# Side-chain recognition between a minibinder and a sulfotransferase domain protein

The target is a sulfotransferase domain protein from Pseudomonadota: MALGFSEIVNAAREKVAVPDPDSDSWKEGLEILLHDHTRQDRLTERGEMIVRNRYVETLAARMQVDEYIRRNPAVLDQPIDRPVFILGMPRTGTTMLSYMLDADPANRSMLRWEAYNAAPPAAPGALKTDPRCLAEVARDENMLKMAPKVAAAHFEPGDGPTECVHLIAQDFRSLMLAVTTTVPTYHDWLMFTDMTTAFEHRKRVLQILQSTNPGRWVLKMPSDSLFIRQLFKTFPDARVIWTHRDPYAVVGSSLGMRGNSRPMFEVDEGAEYMRQYFPLQLALHASRPLEVSAERPDDIYHCYYDELVADPLAQLKQIYRWLGNDWTETAEAGMQGWLDSNPQNKRGKHSYSLEEWGLTRKDLEPYFSDYLRVHPVARKDG

The starting design is a 63-residue minibinder: MTLKEFLEANGETYNEFALWFLEKMEASDFIDFSAIDFTISDDKLSDDEIIEKLEKEIQKFFS

This is the structural model for those sequences.
């Protein structure tokens, strides 16, 4: 019942009532995901329903984008000029940078509500008053009525910036799809597959979105680190902000968070899958950009987490100088406003343990040695 | 507002909520959600039992 290829396609067709995508590129990733779900046999019945809904929504969004382009091919004539991409390992300050940059109205983030609703784009000047945006904001407000203290968790608002993982997922080539469930064949395939079609689809979505609501693109996706050569191939004038933090803290935080959430979909956290795949995957975030960074030193800005959190405005001023962007009173006020509303004491206490996952720092040293030789951000023992 | 009232107000199932909530939590760079028990996928529980259990975990985590 749950996870057939034809069943997912039929459900997406019913949802949006437009033709299938013009390209076949999305099929391979979906087929591999479905193969893994069957072969691993780890999804609960409820997990199958959640995963099915995710794949149906993702494909339906793809179908709407492709139909919009068929009807409006001129949107593809627009250049994406000097887009800024924030990348690095997860848990290294990419989200903080994204929100602070979004506080400057000269910058254009992709908004959470837009990720699955890019076609049609909001009318000019209506980016945050579109009914689809207002519906997501109302959902956020209902969450605060249910759990008022969740506001201290600083969740992703519907009218705020989100990650490009949602866009490349529409080609079924996204790390988002590899980390929530046990999909070992998909994970290995994704690490080495040609990402051209996924990045071209993201570019087309950005062209749709900017056609009615333009601005200086500031985009965030930690996993762009894994595919940074393709990033520069698709966006040759891109500027990259690469965040750096102690990788052992990153691994611990990532395993803890993902391990506790995976039983939402599967019979348990899948500790063996996570132990085998996640440290290596995180290490690839740290290592793959090293060579490209050496080749393109003027196109990559290095942002160190400890410096960012110690004096965020100073770091943003340096980033603006590097970008060649004017540091305006409007930008500073917006960023200070965000900082005032999101103080560090609003966050929960950070807690992680590699030992809970059967790992030690010594086990992980070979994964990060090349990275740490270039970016010596690891804290000494403790 | 209860989680059941939330679902009704938004016209959604608990499955849609669970994914939406998880994505919101994962977007935070600074918050350790490892303490939340997401065993809501237990096939032995009714929808009402799952809704009640998840509500308790959210309230406990943010208390």
């Amino acid at each position: 019942m749950a996870l057939g290829f034809s069943e997912i396609v039929n459900a997406a067709r019913e949802k949006v009532a437009v033709p299938d995508p013009d390209s076949d590129s999305w099929k391979e990733g979906l087929e591999i995901l479905l193969h893994d779900h069957t072969r691993q046999d780890r999804l609960t019945e409820r997990g199958e329903m959640i995963v099915r809904n995710r794949y149906v929504e993702t494909l339906a969004a793809r179908m709407q984008v492709d139909e919009y382009i068929r009807r409006n091919p001129a949107v593809l004539d627009q250049p994406i000029d000097r887009p800024v991409f924030i990348l690095g390992m997860p848990r290294t300050g990419t989200t903080m940078l994204s929100y602070m940059l979004d506080a400057d109205p000269a910058n254009r983030s992709m908004l959470r509500w837009e990720a699955y609703n890019a076609a049609p784009p909001a009318a000019p000047g209506a980016l945050k008053t579109d009914p689809r945006c207002l519906a997501e904001v109302a959902r956020d407000e209902n969450m605060l009525k249910m759990a008022p203290k969740v506001a201290a968790a600083h969740f992703e608002p519907g009218d705020g910036p989100t990650e490009c993982v949602h866009l490349i997922a529409q080609d079924f080539r996204s790390l988002m799809l590899a980390v929530t469930t046990t999909v070992p064949t998909y994970h290995d395939w994704l690490m080495f597959t040609d990402m051209t079609t996924a990045f071209e689809h993201r570019k087309r979505v950005l062209q749709i979105l900017q056609s009615t609501n333009p601005g200086r693109w500031v985009l965030k996706m930690p996993s762009d680190s894994l595919f940074i050569r393709q990033l520069f191939k698709t966006f040759p004038d891109a500027r990259v902000i690469w965040t750096h933090r102690d990788p052992y803290a990153v691994v611990g935080s990532s395993l803890g968070m993902r391990g506790n959430s995976r039983p939402m979909f599967e019979v348990d956290e899948g500790a063996e899958y996570m132990r085998q795949y996640f440290p290596l995957q995180l290490a690839l975030h740290a290592s793959r950009p090293l060579e490209v960074s050496a080749e393109r030193p003027d196109d990559i800005y290095h942002c160190y987490y400890d410096e960012l959190v110690a004096d965020p405005l100073a770091q943003l001023k340096q980033i603006y100088r590097w970008l060649g962007n004017d540091w305006t009173e409007t930008a500073e006020a917006g960023m200070q406003g965000w900082l005032d509303s999101n103080p560090q004491n609003k966050r929960g206490k950070h807690s992680y343990s590699l030992e809970e996952w059967g790992l030690t720092r010594k086990d992980l040293e070979p994964y990060f040695s090349d990275y740490l030789r270039v970016h010596p951000v690891a804290r000494k023992d403790g | 507002m209860t989680l059941k009232e939330f679902l009704e107000a938004n016209g959604e199932t608990y499955n849609e909520f669970a994914l939406w909530f998880l994505e919101k939590m994962e977007a935070s760079d600074f918050i350790d959600f490892s303490a939340i028990d997401f065993t809501i996928s237990d096939d032995k529980l009714s929808d009402d039992e799952i809704i009640e259990k998840l509500e308790k975990e959210i309230q406990k985590f943010f208390s």

The binder has three helices. The first lies against target Asn142, Met143 and Met146. The second sets Leu19 and Leu22 against target Phe265, and pairs Glu23 and Lys24 with opposite charges. A long loop then passes target Arg91, Ala153 and Met264, and the third helix reaches from target Arg46 to Val150. All structures and effects on binding described here are computed, not measured. The starting design serves as the first lead.

Mutant 1. Per the modelling, N10S/K24H appears to compromise binding severely. In the current lead, Asn10 of helix 1 hydrogen-bonds to target Asn142, while Lys24 of helix 2 forms a salt bridge with target Asp140 and a hydrogen bond to the target's Glu156 backbone. Histidine, shorter and mostly uncharged, is plausibly a poor substitute, but the mutant cannot be placed reliably and either mutation could be responsible.

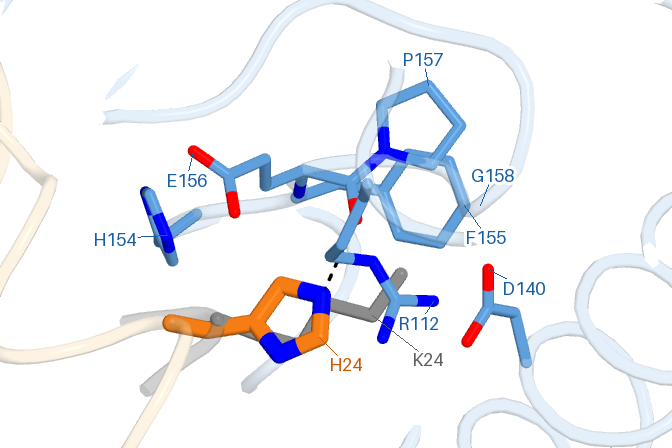
K24H near target Asp140, Phe155 and Glu156, with the old side chain gray, the new one orange and target residues blue. The close-ups each come from a single predicted structure, whose polar contacts are dashed; only those that persist from model to model count as bonds in the text.

Mutant 2. The E12M/F33Y variant, modelled in complex with the target, is seemingly a stronger binder. Both positions lie in loops. Met12 replaces a salt bridge to target Arg139 with packing against it. Tyr33 gives up target Ala153 but stays against target Met257 and hydrogen-bonds to its backbone, which a phenylalanine side chain cannot do. Either change may supply the gain, and both enter the current lead.

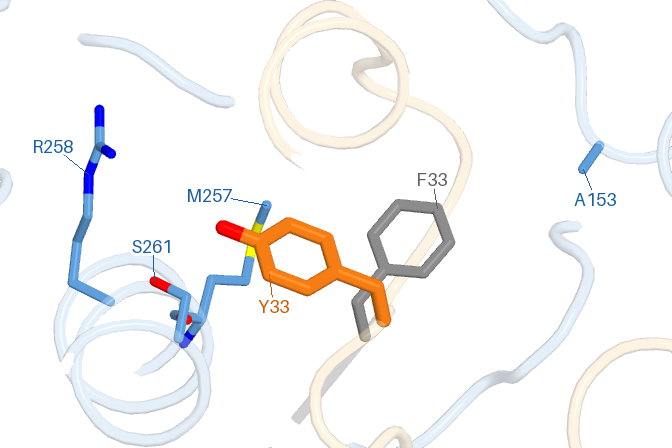
F33Y beside target Ala153, Met257, Arg258 and Ser261.

Mutant 3. E23D/F30D is predicted to leave the binder holding the target about as tightly. In helix 2, the shorter Asp23 keeps the salt bridge to target Arg54 but loses that to target Arg112. In the long loop, Phe30 rests against target Met96, His154, Trp338 and Lys346, whereas Asp30 only grazes the surface. The contacts do not explain why these losses cost so little. Neither mutation is kept.

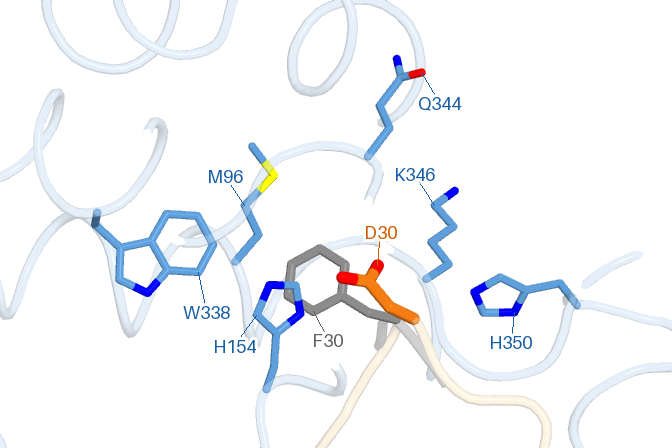
F30D among target Met96, His154, Trp338 and Lys346.

Mutant 4. The computed expectation is that I36F/S41V greatly strengthens binding. In the long loop, Ile36 scarcely reaches target Asn260, while Phe36 hydrogen-bonds to it through its own backbone. Ser41 touches target Thr44 and bonds to the target's Pro263 backbone; Val41 instead lies against target Arg46 and Met264. A better-seated loop and added nonpolar contact may both contribute. The pair joins the current lead.

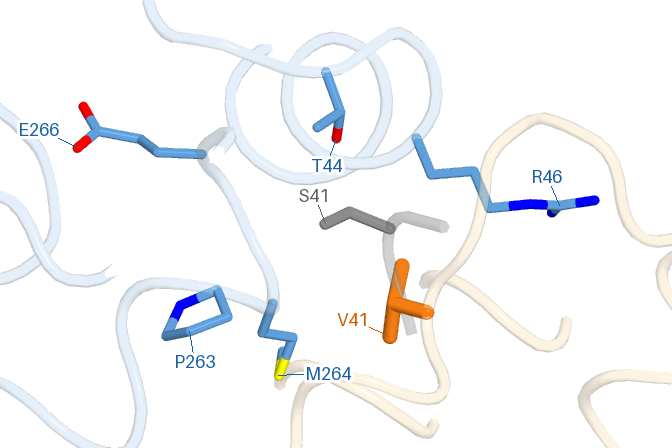
S41V with target Thr44, Arg46, Pro263 and Met264.

Mutant 5. By the calculation, L3W/F30W appears to impair binding badly. Leu3 of helix 1 touches target Met146; Trp3 also reaches target Met143, while binder Met1 loses its packing against target Lys145. Phe30 now contacts target Ala153, His154, Trp338 and Asn342, of which Trp30 retains only His154. The added bulk may shift how the binder sits, and the current lead stands.

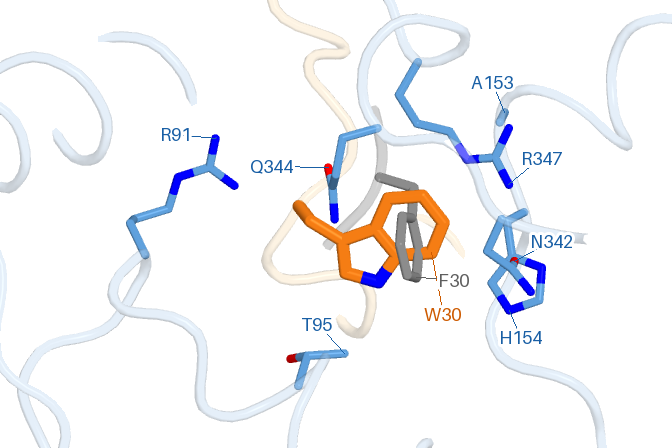
F30W near target Ala153, His154 and Asn342, with the old binder superimposed on the new pose.

Mutant 6. Modelled on the target, the L19E/T39I variant is seemingly a much weaker binder. Leu19 lies against target Ile50 and Arg54. Glu19 keeps the former contact and forms a salt bridge with the arginine, but binder Glu23 loses its own bridge there, suggesting that the acids compete for one partner. In the loop, Ile39 touches target Met264 where Thr39 touches target Pro263, a shift that may also matter. Both mutations are dropped.

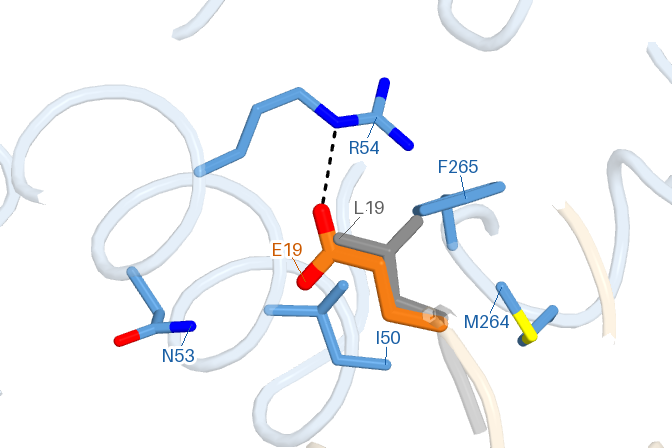
L19E beside target Ile50, Arg54 and Phe265.

Mutant 7. In the prediction, F30W/Q59T leaves the binder gripping the target more tightly. This time Trp30 preserves the packing of Phe30, hydrogen-bonds to the backbone of target Pro343, and pairs backbone to backbone with target Arg347. The indole offers a donor that phenylalanine lacks. In helix 3, Thr59 loses the bond from Gln59 to the target's Met146 backbone. The contrast with mutant 5 suggests that the fit of Trp30 depends on the accompanying mutation, and casts suspicion on Trp3. F30W/Q59T is carried forward.

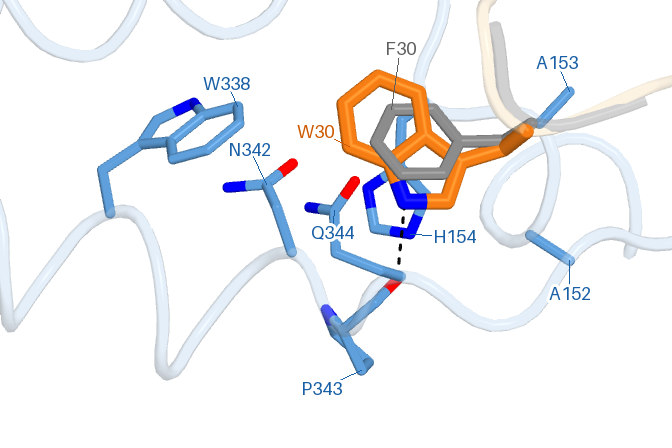
F30W among target Ala153, His154, Trp338, Asn342 and Pro343.

Mutant 8. S46Y/S63I is expected to weaken binding sharply. In the current lead, loop residue Ser46 only brushes target Arg46, and the terminal Ser63 bonds through its backbone to target Arg347. Ser46 directly precedes helix 3, where serine often serves as a cap, so the fold may suffer. With no dependable model of this complex, the cause remains open. Both serines stay.

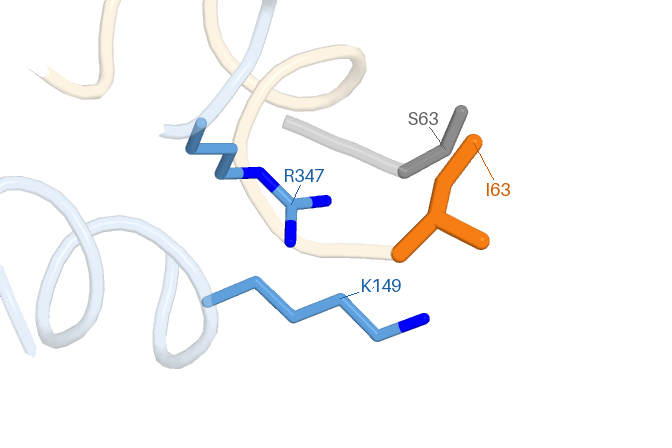
S63I near target Lys149 and Arg347, with the mutant superimposed on the earlier design's pose.

Mutant 9. According to the model, N10E/I31W appears to compromise binding heavily. Glu10 turns a hydrogen bond with target Arg139 into a salt bridge and also bonds to target Asn142. Loop residue Ile31 touches target Ala153, and Trp31 adds target Ala152 and Arg347. However, binder Trp30 loses its contacts with target Ala153, Asn342 and Pro343, while gaining target Met96. One large ring may be displacing its neighbour. The current lead is retained.

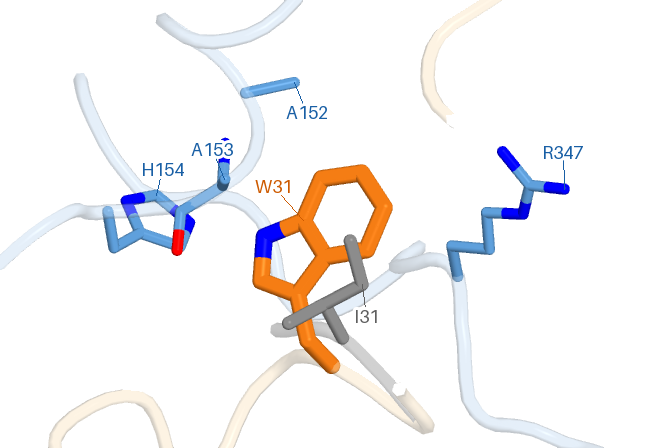
I31W beside target Ala152, Ala153, His154 and Arg347.

Mutant 10. The Y14L/T59Q variant, in its modelled complex, is seemingly a tighter binder. Tyr14 of helix 2 packs against and hydrogen-bonds to target Arg46; Leu14 hardly meets it, and binder Asn15 takes over both roles. Restoring Gln59 recovers the bond to the target's Met146 backbone. The two contributions cannot be separated, and both mutations pass into the current lead.

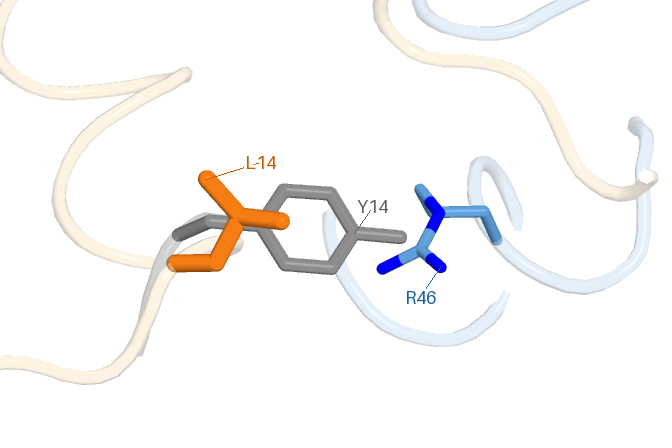
Y14L next to target Arg46.

Mutant 11. M12R/L45F is predicted to leave the binder holding the target far less tightly. Met12 rests on target Arg139, so arginine here would bring like charges together. Loop residue Leu45 bonds to target Arg46 through its backbone, which a bulkier side chain might displace. Both explanations are tentative because the mutant's placement is uncertain. Neither mutation is adopted.

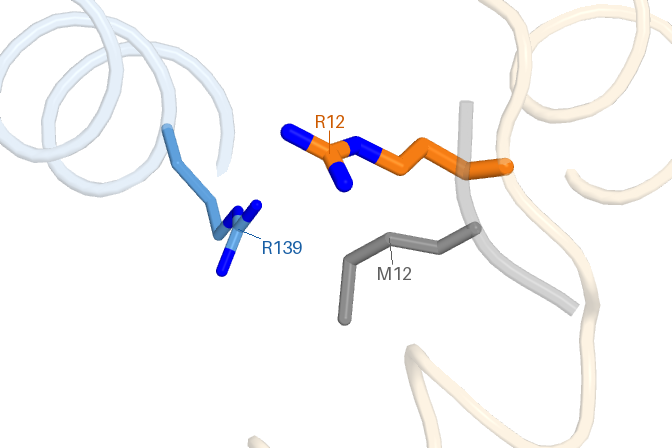
M12R near target Arg139, with the mutant overlaid on the earlier design's pose.

Mutant 12. The expectation is that N15D/L19Q leaves binding essentially unchanged. Asp15 converts the hydrogen bond with target Arg46 into a salt bridge and still touches target Ile50. Gln19 also keeps that isoleucine contact, but loses the packing of Leu19 against target Arg54 and Phe265. An electrostatic gain may offset a nonpolar loss. The current lead remains as it is.

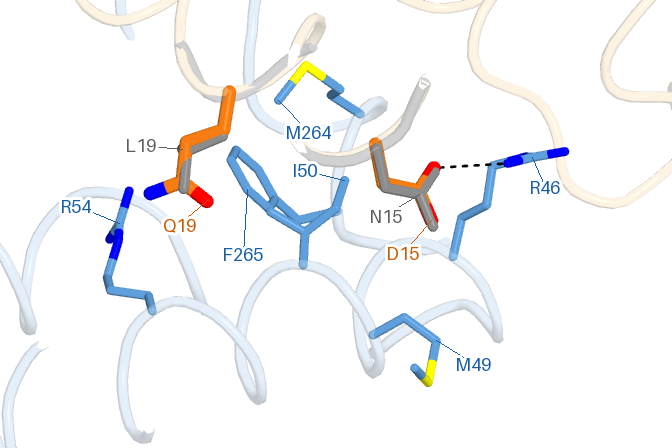
N15D/L19Q with target Arg46, Ile50, Arg54 and Phe265.

Mutant 13. Per the calculation, M1I/D29T appears to reduce binding. At the N-terminus, Ile1 reproduces the contacts of Met1 with target Asn142, Lys145 and Met146. In the long loop, Asp29 forms a salt bridge with target Arg91 and a hydrogen bond with target Thr95, whereas the neutral Thr29 merely skims them. That loss is the likelier cause, although D29T is not tested alone. Both mutations are set aside.

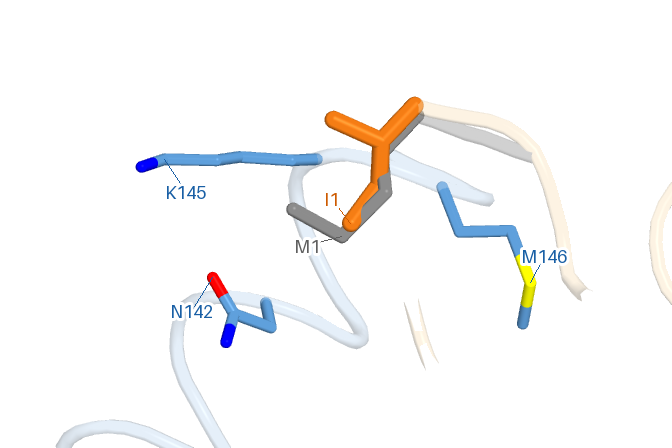
M1I beside target Asn142, Lys145 and Met146.

Mutant 10 ranks highest in the series and is predicted to bind far better than the start, from which it differs by E12M/Y14L/F30W/F33Y/I36F/S41V.

Its sequence is: MTLKEFLEANGMTLNEFALWFLEKMEASDWIDYSAFDFTIVDDKLSDDEIIEKLEKEIQKFFS

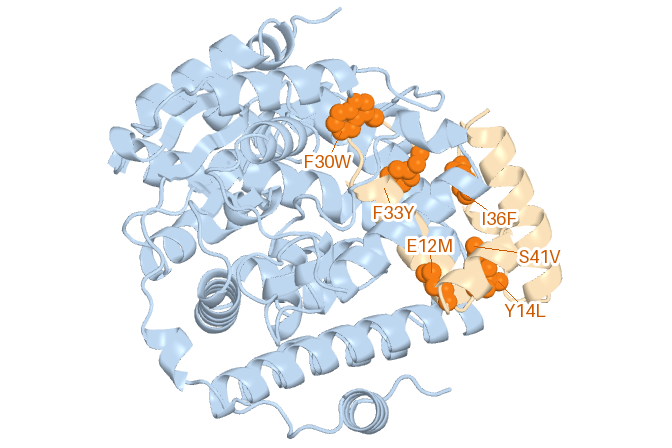
The final complex, with the target pale blue, the binder pale orange and side chains that differ from the start as orange spheres.

The predictions favor a binder that joins broad nonpolar contact to well-placed charges, although paired mutations make each preference an inference. In helix 2, hydrophobic Leu19 and Leu22 cover target Ile50, Met264 and Phe265, while aromatic Trp20 and Phe21 cover target Met143. Binder Glu23, Lys24, Asp29 and Asp47 complement target Arg54, Asp140, Arg91 and Arg46, respectively. In the loops, the favored designs carry methionine at 12, tryptophan at 30, aromatic residues at 33 and 36, and a small nonpolar side chain at 41.

The predictions disfavor combinations that remove the charge of binder Lys24 or Asp29, face target Arg139 with another arginine, or put an acid at binder position 19 beside Glu23. They also argue against pairing Trp30 with tryptophan at 3 or 31, and against replacing both Ser46 and Ser63 with bulky residues. A new contact seems worth little if it unseats a well-placed neighbour.